Biochemist: The target is cystatin from Aedini, and the binder is a nanobody. Residues in both are numbered sequentially along the chain shown.

Target sequence: MDGQPITGGVHPTENLNAEHHDFIKAALNETGTHAGRKYKVLRSSQQVVAGMKYTFYIVFEDDESGQEYKITAWSRPWLQDKGEALKLTFDKHEPK

Starting nanobody: QVQLAESGGGLVQAGGSLRLSCAASGRTSSLYFMGWFRQAPGKERDFVAGIVVNNGNTYYADSVKGRFTITRDNYKNTLYLQMDSLKPEDTAVYYCKGLVPLRSWVNLKNVWGQGTLVTVSS

All the structures here are computed models, and every effect on binding is a prediction drawn from them, not a measurement. The first trial makes two mutations in the starting design: Tyr32→Lys in CDR1 and Val106→Asp in CDR3. How does the pair fare?

Structural biologist: It is predicted to impair binding severely, so the starting design remains the incumbent. There, the binder's Tyr32 hydrogen-bonds to the target's Glu19 and Ser75 and lies against Glu19 and Pro77. Its Val106 nestles among the target's Asp22, Phe23, Ala26 and Leu86. With both mutations in place, the model no longer settles on a reliable placement. Asp106 probably suits its site poorly, since it brings a negative charge to a largely nonpolar patch that also holds an acidic residue. Still, the two changes come together, so the blame can't be divided.

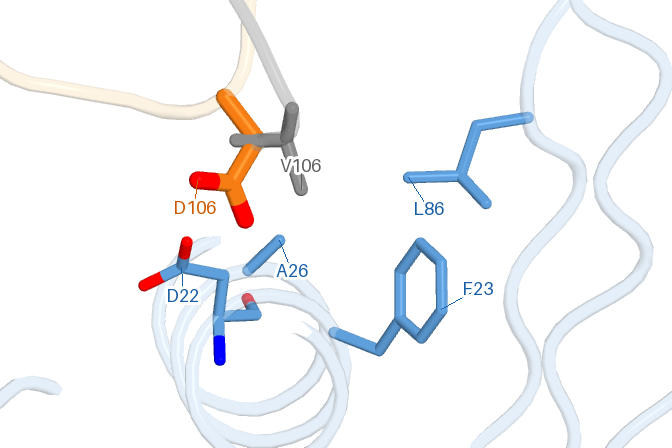
Val106→Asp in close-up, with the old side chain in gray, the new one in orange and the target's Asp22, Phe23, Ala26 and Leu86 in blue. The close-ups each come from a single predicted structure, whose polar contacts are dashed; the discussion ignores those that don't recur across predictions.

Biochemist: The second trial also starts from the original design. It changes Asn54→Arg and Asn55→Gln in CDR2, and Asn110→Ser in CDR3.

Structural biologist: This trio is predicted to improve binding and becomes the incumbent. Asn54 only grazes the target's Glu19, and Arg54 makes a similarly light contact with Asn17. Asn55 has a slight contact with the target's Met52, whereas Gln55 forms a hydrogen bond to the target's Tyr54. At 110, a hydrogen bond to Asp81 gives way to one from Ser110 to Gln80, and the binder's Lys97 gains a bond to Gln80 as well. The added polar contacts may explain the gain, but this trial doesn't show which mutation matters.

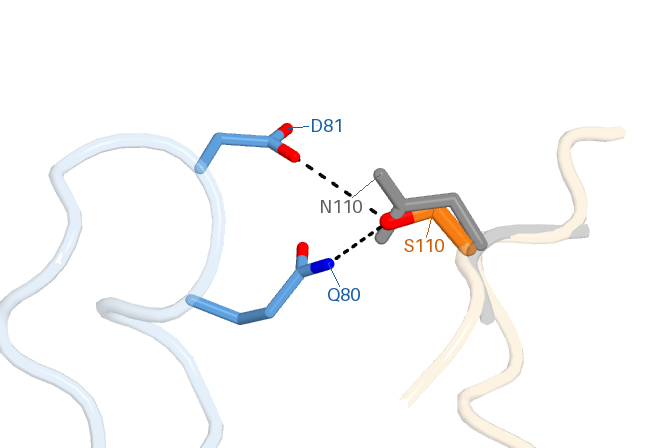
Asn110→Ser in close-up, with the target's Gln80 and Asp81.

Biochemist: Next is a single mutation in CDR2, Tyr59→Phe, which removes only a hydroxyl group.

Structural biologist: It is predicted to leave binding essentially unchanged, and the incumbent stays. Tyr59 hydrogen-bonds to the backbone of the target's Gly51 and rests against Gly51 and Trp78. Phe59 keeps both of those neighbors but cannot make the hydrogen bond. The inference is that this bond adds little here while an aromatic ring fills the site.

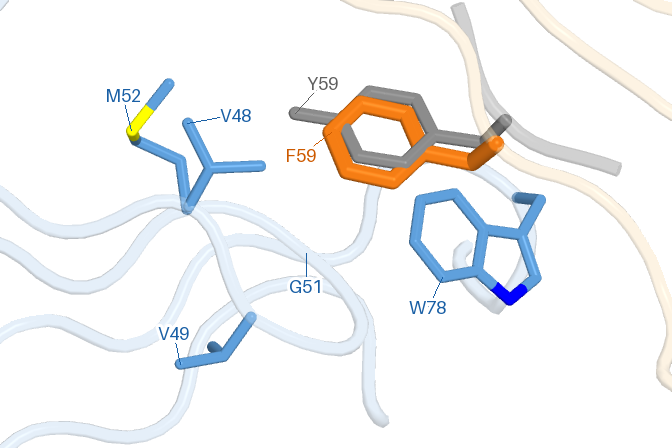
Tyr59→Phe in close-up, with the target's Val48, Val49, Gly51, Met52 and Trp78.

Biochemist: In CDR3, Trp105→Tyr exchanges one aromatic residue for a smaller one that carries a hydroxyl.

Structural biologist: The change is computed to be favorable, and Tyr105 is carried forward. Trp105 lies against the target's Ala18, Glu19 and Asp22, while its backbone hydrogen-bonds to Asp22. Tyr105 has exactly the same contacts, so they don't explain the gain. A smaller, more polar ring may simply sit better beside two acidic residues.

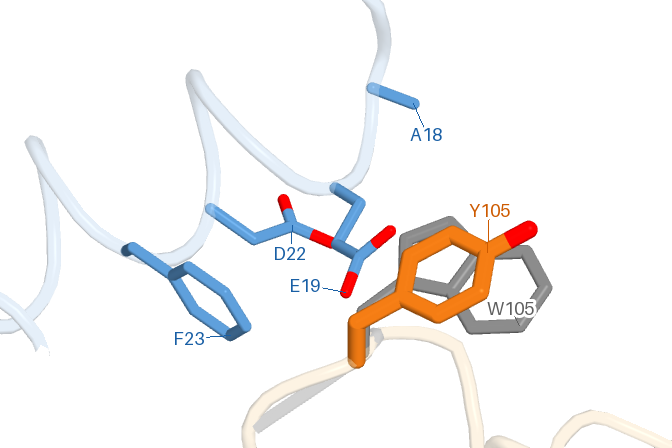
Trp105→Tyr in close-up, with the target's Ala18, Glu19, Asp22 and Phe23.

Biochemist: Back in CDR2, Arg54→His is tried on that new incumbent.

Structural biologist: No real change is predicted, so Arg54 stays. Arg54 has only light contact with the target's Asn17 and Glu19. His54 forms a hydrogen bond to Glu19, but the binder's Tyr59 loses its bond to the Gly51 backbone. Neither bond seems to weigh much, which agrees with the result for Tyr59→Phe.

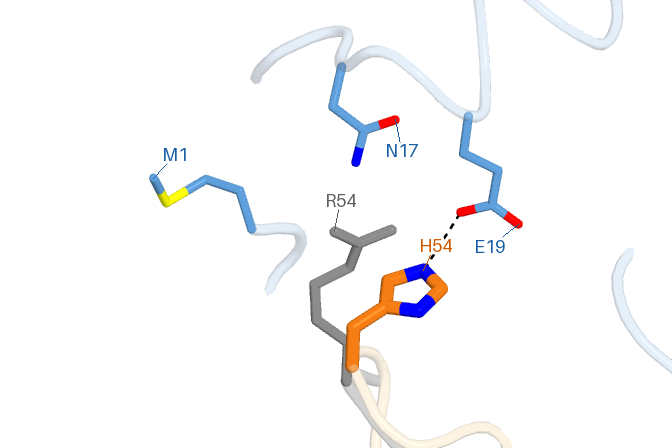
Arg54→His in close-up, with the target's Met1, Asn17 and Glu19.

Biochemist: Its neighbor is next: Gln55→Ile, a polar side chain replaced by a greasy one.

Structural biologist: Binding is expected to stay about the same, and Gln55 is kept. The hydrogen bond from Gln55 to the target's Tyr54 disappears, leaving Ile55 with a slight contact to Met52. The polar bond and the nonpolar touch appear to be worth about the same, so position 55 looks tolerant.

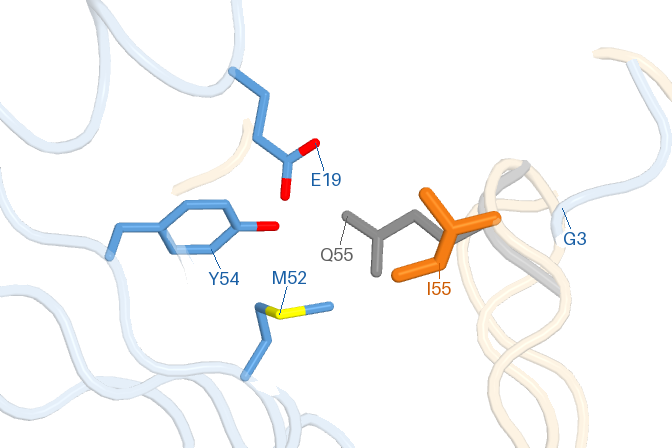
Gln55→Ile in close-up, with the target's Gly3, Glu19, Met52 and Tyr54.

Biochemist: Two mutations now come together: Phe33→Trp in CDR1 and Tyr59→Asp in CDR2.

Structural biologist: The pair is predicted to improve binding and becomes the incumbent. Trp33 covers the same target residues as Phe33, Pro77 and Trp78, with a larger aromatic surface. Asp59 keeps the hydrogen bond to the Gly51 backbone and the contact with Trp78, but gives up the contact with Gly51 itself. Elsewhere, the binder's Tyr32 moves off Pro77. A small acidic residue at 59 may leave more room for the bulkier Trp33, though this trial alone can't separate the two effects.

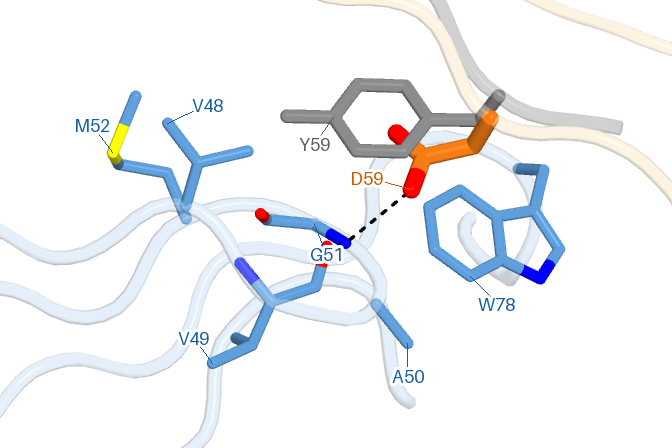
Tyr59→Asp in close-up, with the target's Val48, Val49, Ala50, Gly51, Met52 and Trp78.

Biochemist: Two CDR3 mutations follow. Tyr105→Trp restores the original residue, and Leu108→Arg adds a positive charge.

Structural biologist: Together they are predicted to impair binding severely, and neither is kept. In the incumbent, Tyr105 touches Ala18, Glu19 and Asp22 on the target, with a backbone hydrogen bond to Asp22. The backbone of Leu108 bonds to the target's Gln80. With the double change, the model finds no dependable placement. Trp105 was tolerated in the starting design, so the long, charged Arg108 is the likelier culprit, but that is inference from a paired trial.

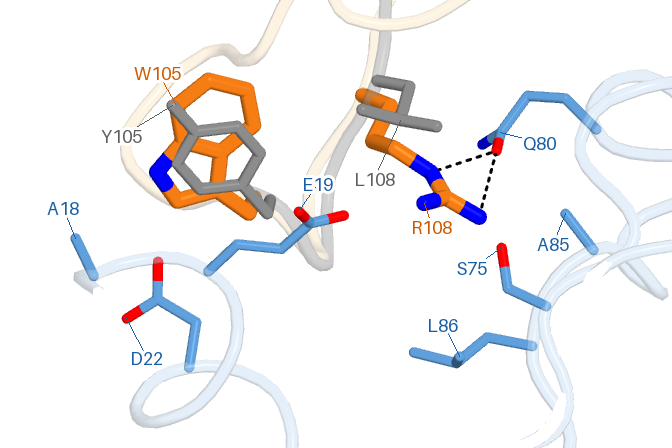
Tyr105→Trp and Leu108→Arg in close-up, with the target's Ala18, Glu19, Asp22, Ser75, Gln80, Ala85 and Leu86.

Biochemist: The next trial combines three mutations: Asp59→Gly in CDR2, with Lys97→Gln and Ser110→Pro in CDR3.

Structural biologist: This combination is computed to be strongly unfavorable, and the incumbent is unchanged. Asp59 loses its bond to the Gly51 backbone and its contact with Trp78; Gly59 only brushes the target's Val48. Lys97 had a salt bridge with the target's Asp81 and a hydrogen bond to Gln80, while Gln97 just grazes Trp78. Pro110, like Ser110, makes only slight contact. The whole binder shifts, and Val106 comes away from Ala26. Neutral Gln97 cannot replace the lysine's charge pairing, a plausible part of the loss, but the three effects remain entangled.

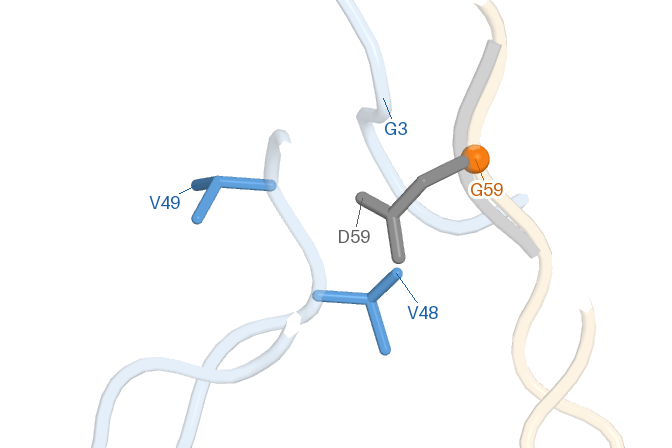
Asp59→Gly in close-up, with the old binder laid onto the new pose and the target's Gly3, Val48 and Val49.

Biochemist: Position 59 is then tested alone, with Asp59→Tyr putting back the starting residue while Trp33 stays.

Structural biologist: It is predicted to impair binding by a large margin, so Asp59 stays. Tyr59 lies against the target's Ala50 and Trp78 but no longer hydrogen-bonds to the Gly51 backbone. Ser110 gains a bond to Gln80, which evidently doesn't compensate. This single change isolates something useful: beside Trp33, the model strongly prefers aspartate to tyrosine. It also means that Trp33 does not deliver the earlier pair's gain by itself. Crowding between two large aromatic side chains is a possible reason.

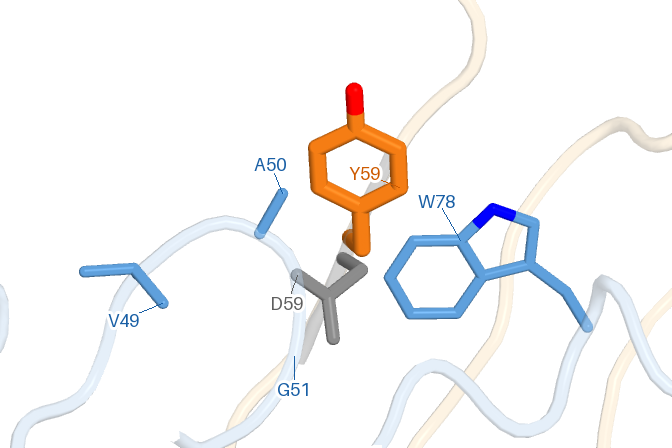
Asp59→Tyr in close-up, with the target's Val49, Ala50, Gly51 and Trp78.

Biochemist: Gln55→Lys places a positive charge in CDR2.

Structural biologist: Binding is predicted to be much the same, and Gln55 remains. Lys55 keeps the hydrogen bond to the target's Tyr54 and adds a salt bridge with Glu19. On paper that is a richer set of contacts, yet the model gives it no clear advantage. Perhaps the cost of stripping water from both charges cancels the benefit.

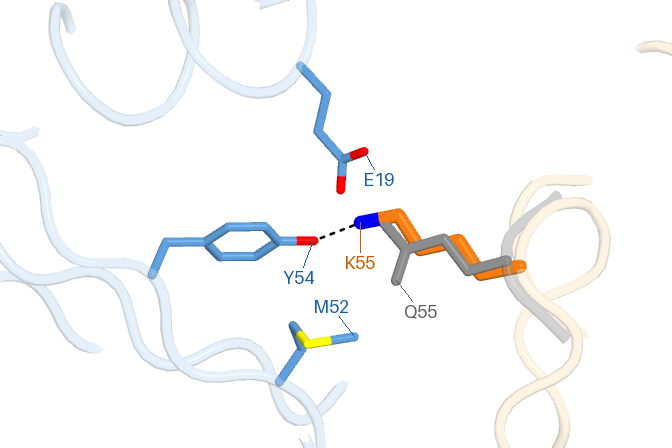
Gln55→Lys in close-up, with the target's Glu19, Met52 and Tyr54.

Biochemist: Now Leu99→Thr in CDR3, which makes the side chain smaller and more polar.

Structural biologist: This one is expected to hurt binding, and Leu99 is retained. Leucine sits against the target's Pro77 and Gln80. Thr99 loses Pro77 and keeps only a light touch on Gln80. A new hydrogen bond from Ser110 to Gln80 doesn't make up the difference. The likely reason is lost nonpolar contact with the proline.

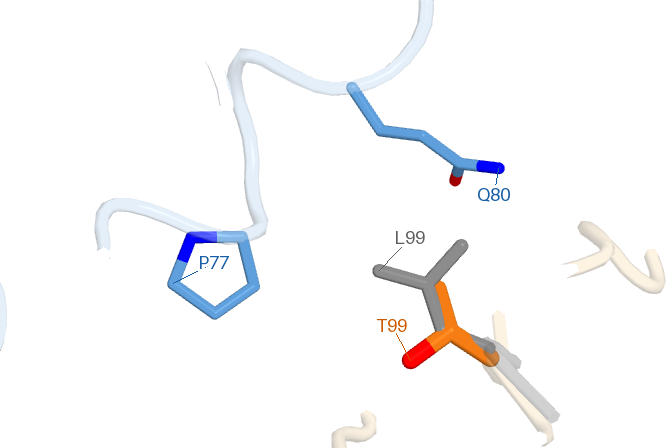
Leu99→Thr in close-up, with the target's Pro77 and Gln80.

Biochemist: Another pair: Trp33→Tyr in CDR1 and Ser110→Asn in CDR3, the latter restoring the starting residue.

Structural biologist: The pair is predicted to impair binding severely, and both incumbent residues stay. Tyr33 still reaches the target's Pro77 and Trp78, and Asn110 regains a hydrogen bond to Asp81. Lys97, however, loses its bond to Gln80. The smaller ring at 33 may cover its neighbors less fully, but the contacts hardly account for so large a drop, and the two mutations can't be judged separately.

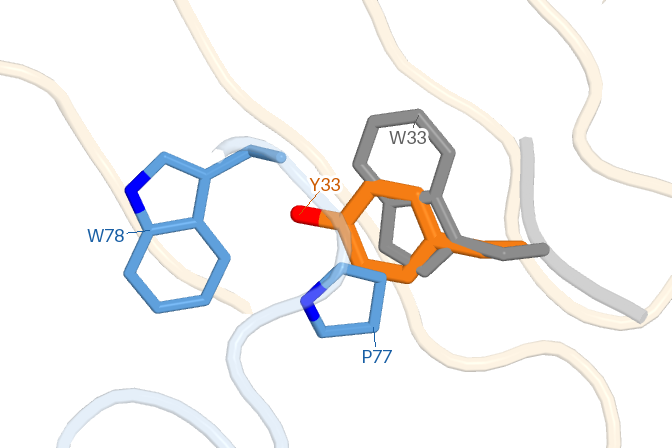
Trp33→Tyr in close-up, with the target's Pro77 and Trp78.

Biochemist: Tyr105→Phe removes a hydroxyl in CDR3, and Leu108→Gln comes with it.

Structural biologist: The double mutation is computed to be unfavorable, so it is not carried forward. Phe105 repeats all of Tyr105's contacts, including the backbone bond to Asp22. Gln108 likewise keeps the backbone bond to Gln80, and Ser110 even gains one to that residue. Nothing in these contacts explains the loss, nor can it be pinned on either mutation.

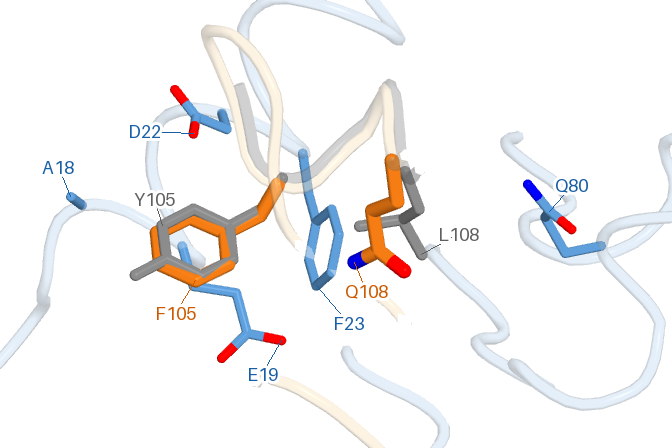
Tyr105→Phe and Leu108→Gln in close-up, with the target's Ala18, Glu19, Asp22, Phe23 and Gln80.

Biochemist: Arg54→Lys keeps the positive charge in CDR2 but changes the group carrying it.

Structural biologist: It is predicted to make no meaningful difference, and the incumbent stands. Arg54 has a light contact with the target's Asn17, and Lys54 has no lasting contact at all. Losing so little should cost little, and the histidine result points the same way.

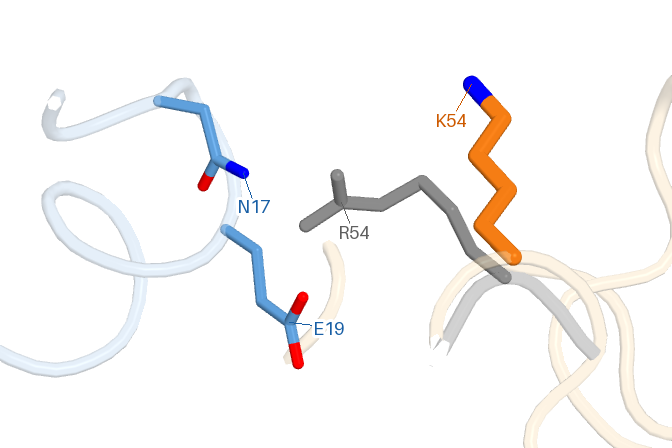
Arg54→Lys in close-up, with the target's Asn17 and Glu19.

Biochemist: Leu99→Phe tests a larger, aromatic side chain in CDR3.

Structural biologist: The mutation is predicted to impair binding, and Leu99 holds its place. Phe99 still meets the target's Pro77 and Gln80. In CDR2, Gln55 gains contact with Met52, while Asn57 gains contact with Val48 and a hydrogen bond to the Gly51 backbone. Against that, Lys97 loses both its bond to Gln80 and its salt bridge with Asp81. The bulkier ring probably disturbs the neighboring lysine contacts.

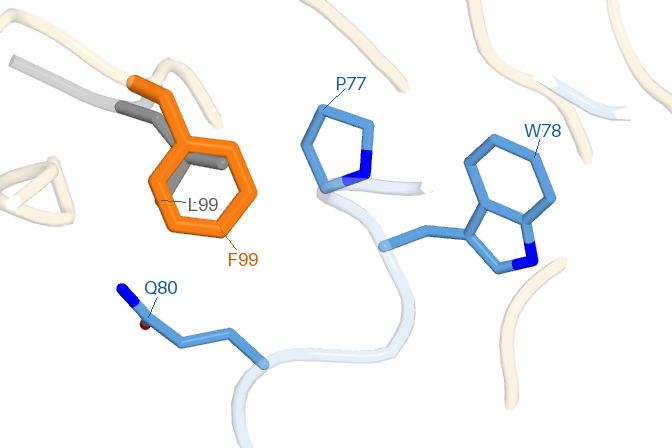
Leu99→Phe in close-up, with the target's Pro77, Trp78 and Gln80.

Biochemist: Leu108→Asn is a single change, from nonpolar to polar.

Structural biologist: It is expected to hurt, and Leu108 stays. The backbone bond from position 108 to the target's Gln80 survives. Ser110 gains a bond to Gln80 while Lys97 loses one. Since the backbone contact is intact, the model seems to favor leucine's nonpolar side chain itself, although no direct contact between that side chain and the target appears.

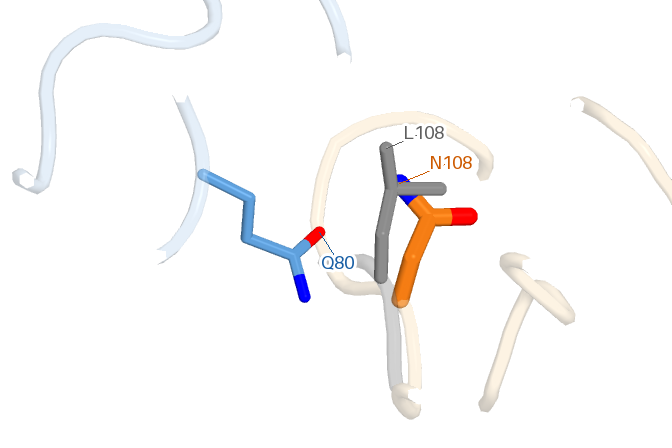
Leu108→Asn in close-up, with the target's Gln80.

Biochemist: Leu99→Tyr offers both an aromatic ring and a hydroxyl.

Structural biologist: That too is computed to be unfavorable, leaving the incumbent in place. Tyr99 keeps Pro77 and Gln80 and adds a hydrogen bond to the Pro77 backbone, but Lys97 loses its bond to Gln80. As with phenylalanine, the extra size may come at the lysine's expense.

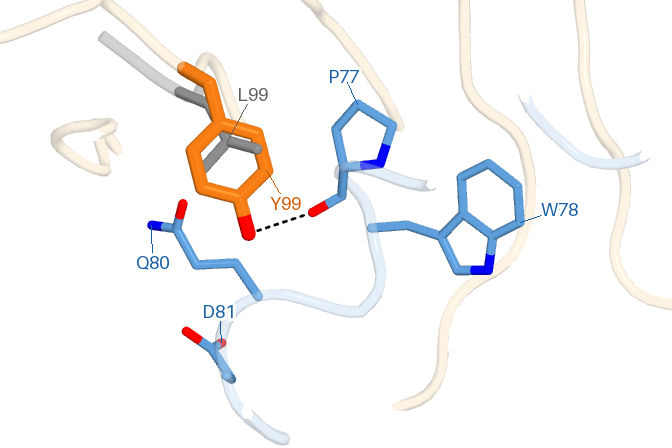
Leu99→Tyr in close-up, with the target's Pro77, Trp78, Gln80 and Asp81.

Biochemist: Val106→Ala trims a CDR3 side chain that faces the target's helix.

Structural biologist: It is predicted to improve binding, and Ala106 enters the incumbent. Valine fits closely among the target's Asp22, Phe23, Ala26 and Leu86; alanine touches the same four only lightly. Fewer contacts don't explain a gain. Relief of crowding is one possible reading, since alanine is smaller yet still nonpolar.

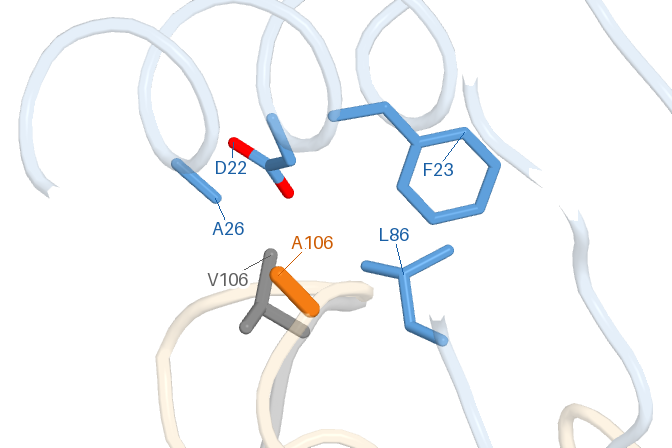
Val106→Ala in close-up, with the target's Asp22, Phe23, Ala26 and Leu86.

Biochemist: Which design is the overall best, and how does it compare with the start?

Structural biologist: It is this last incumbent, predicted to bind far better than the starting design, with a confidently modelled interface. It carries Trp33, Arg54, Gln55, Asp59, Tyr105, Ala106 and Ser110.

Final nanobody: QVQLAESGGGLVQAGGSLRLSCAASGRTSSLYWMGWFRQAPGKERDFVAGIVVRQGNTDYADSVKGRFTITRDNYKNTLYLQMDSLKPEDTAVYYCKGLVPLRSYANLKSVWGQGTLVTVSS

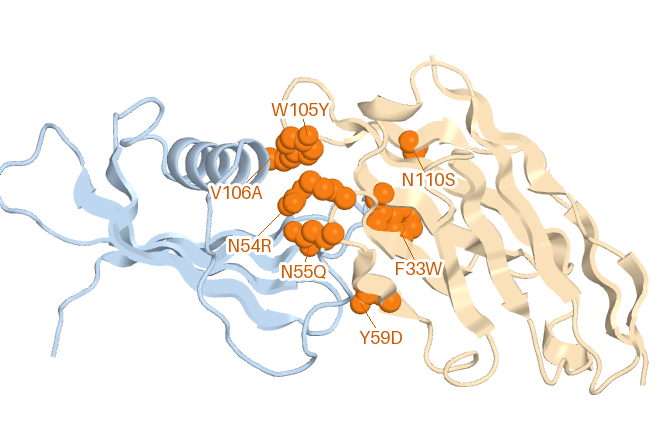
The whole final complex, with the target in pale blue, the binder in pale orange and the side chains that differ from the start as orange spheres.

Biochemist: What, then, does this target want from a binder?

Structural biologist: The predictions favor a nonpolar and aromatic center ringed by well-placed polar contacts. Around the target's Pro77 and Trp78, they favor Trp33 together with Asp59, backed by the framework residues Phe37 and Phe47. Asp59 is clearly preferred to tyrosine beside Trp33; phenylalanine matched tyrosine only when Phe33 was present.

Leucine is the best residue tried at 99: threonine gives up Pro77, while phenylalanine and tyrosine disturb Lys97. That lysine pairs with the target's Asp81 and is worth keeping, though its replacement was tested only alongside other changes. Leucine is also favored at 108, where asparagine alone is predicted to hurt and the glutamine and arginine combinations fare no better.

Against the target's helix, Tyr105 is favored over Trp105, while Phe105 remains unresolved because it came with another mutation. At 106, small and nonpolar looks best; an acidic residue there is a poor bet, though it was tried only in a pair. Tyr32, which bonds to Glu19, is likewise best left alone until its replacement is tested singly.

Positions 54 and 55 are forgiving, so they suit changes made for other reasons. Ser110 belongs to a favorable trio, but its own share is unknown. The broader lesson is that counting contacts is not enough: Lys55 adds a salt bridge without a predicted gain, while Ala106 loses contact and is still expected to help.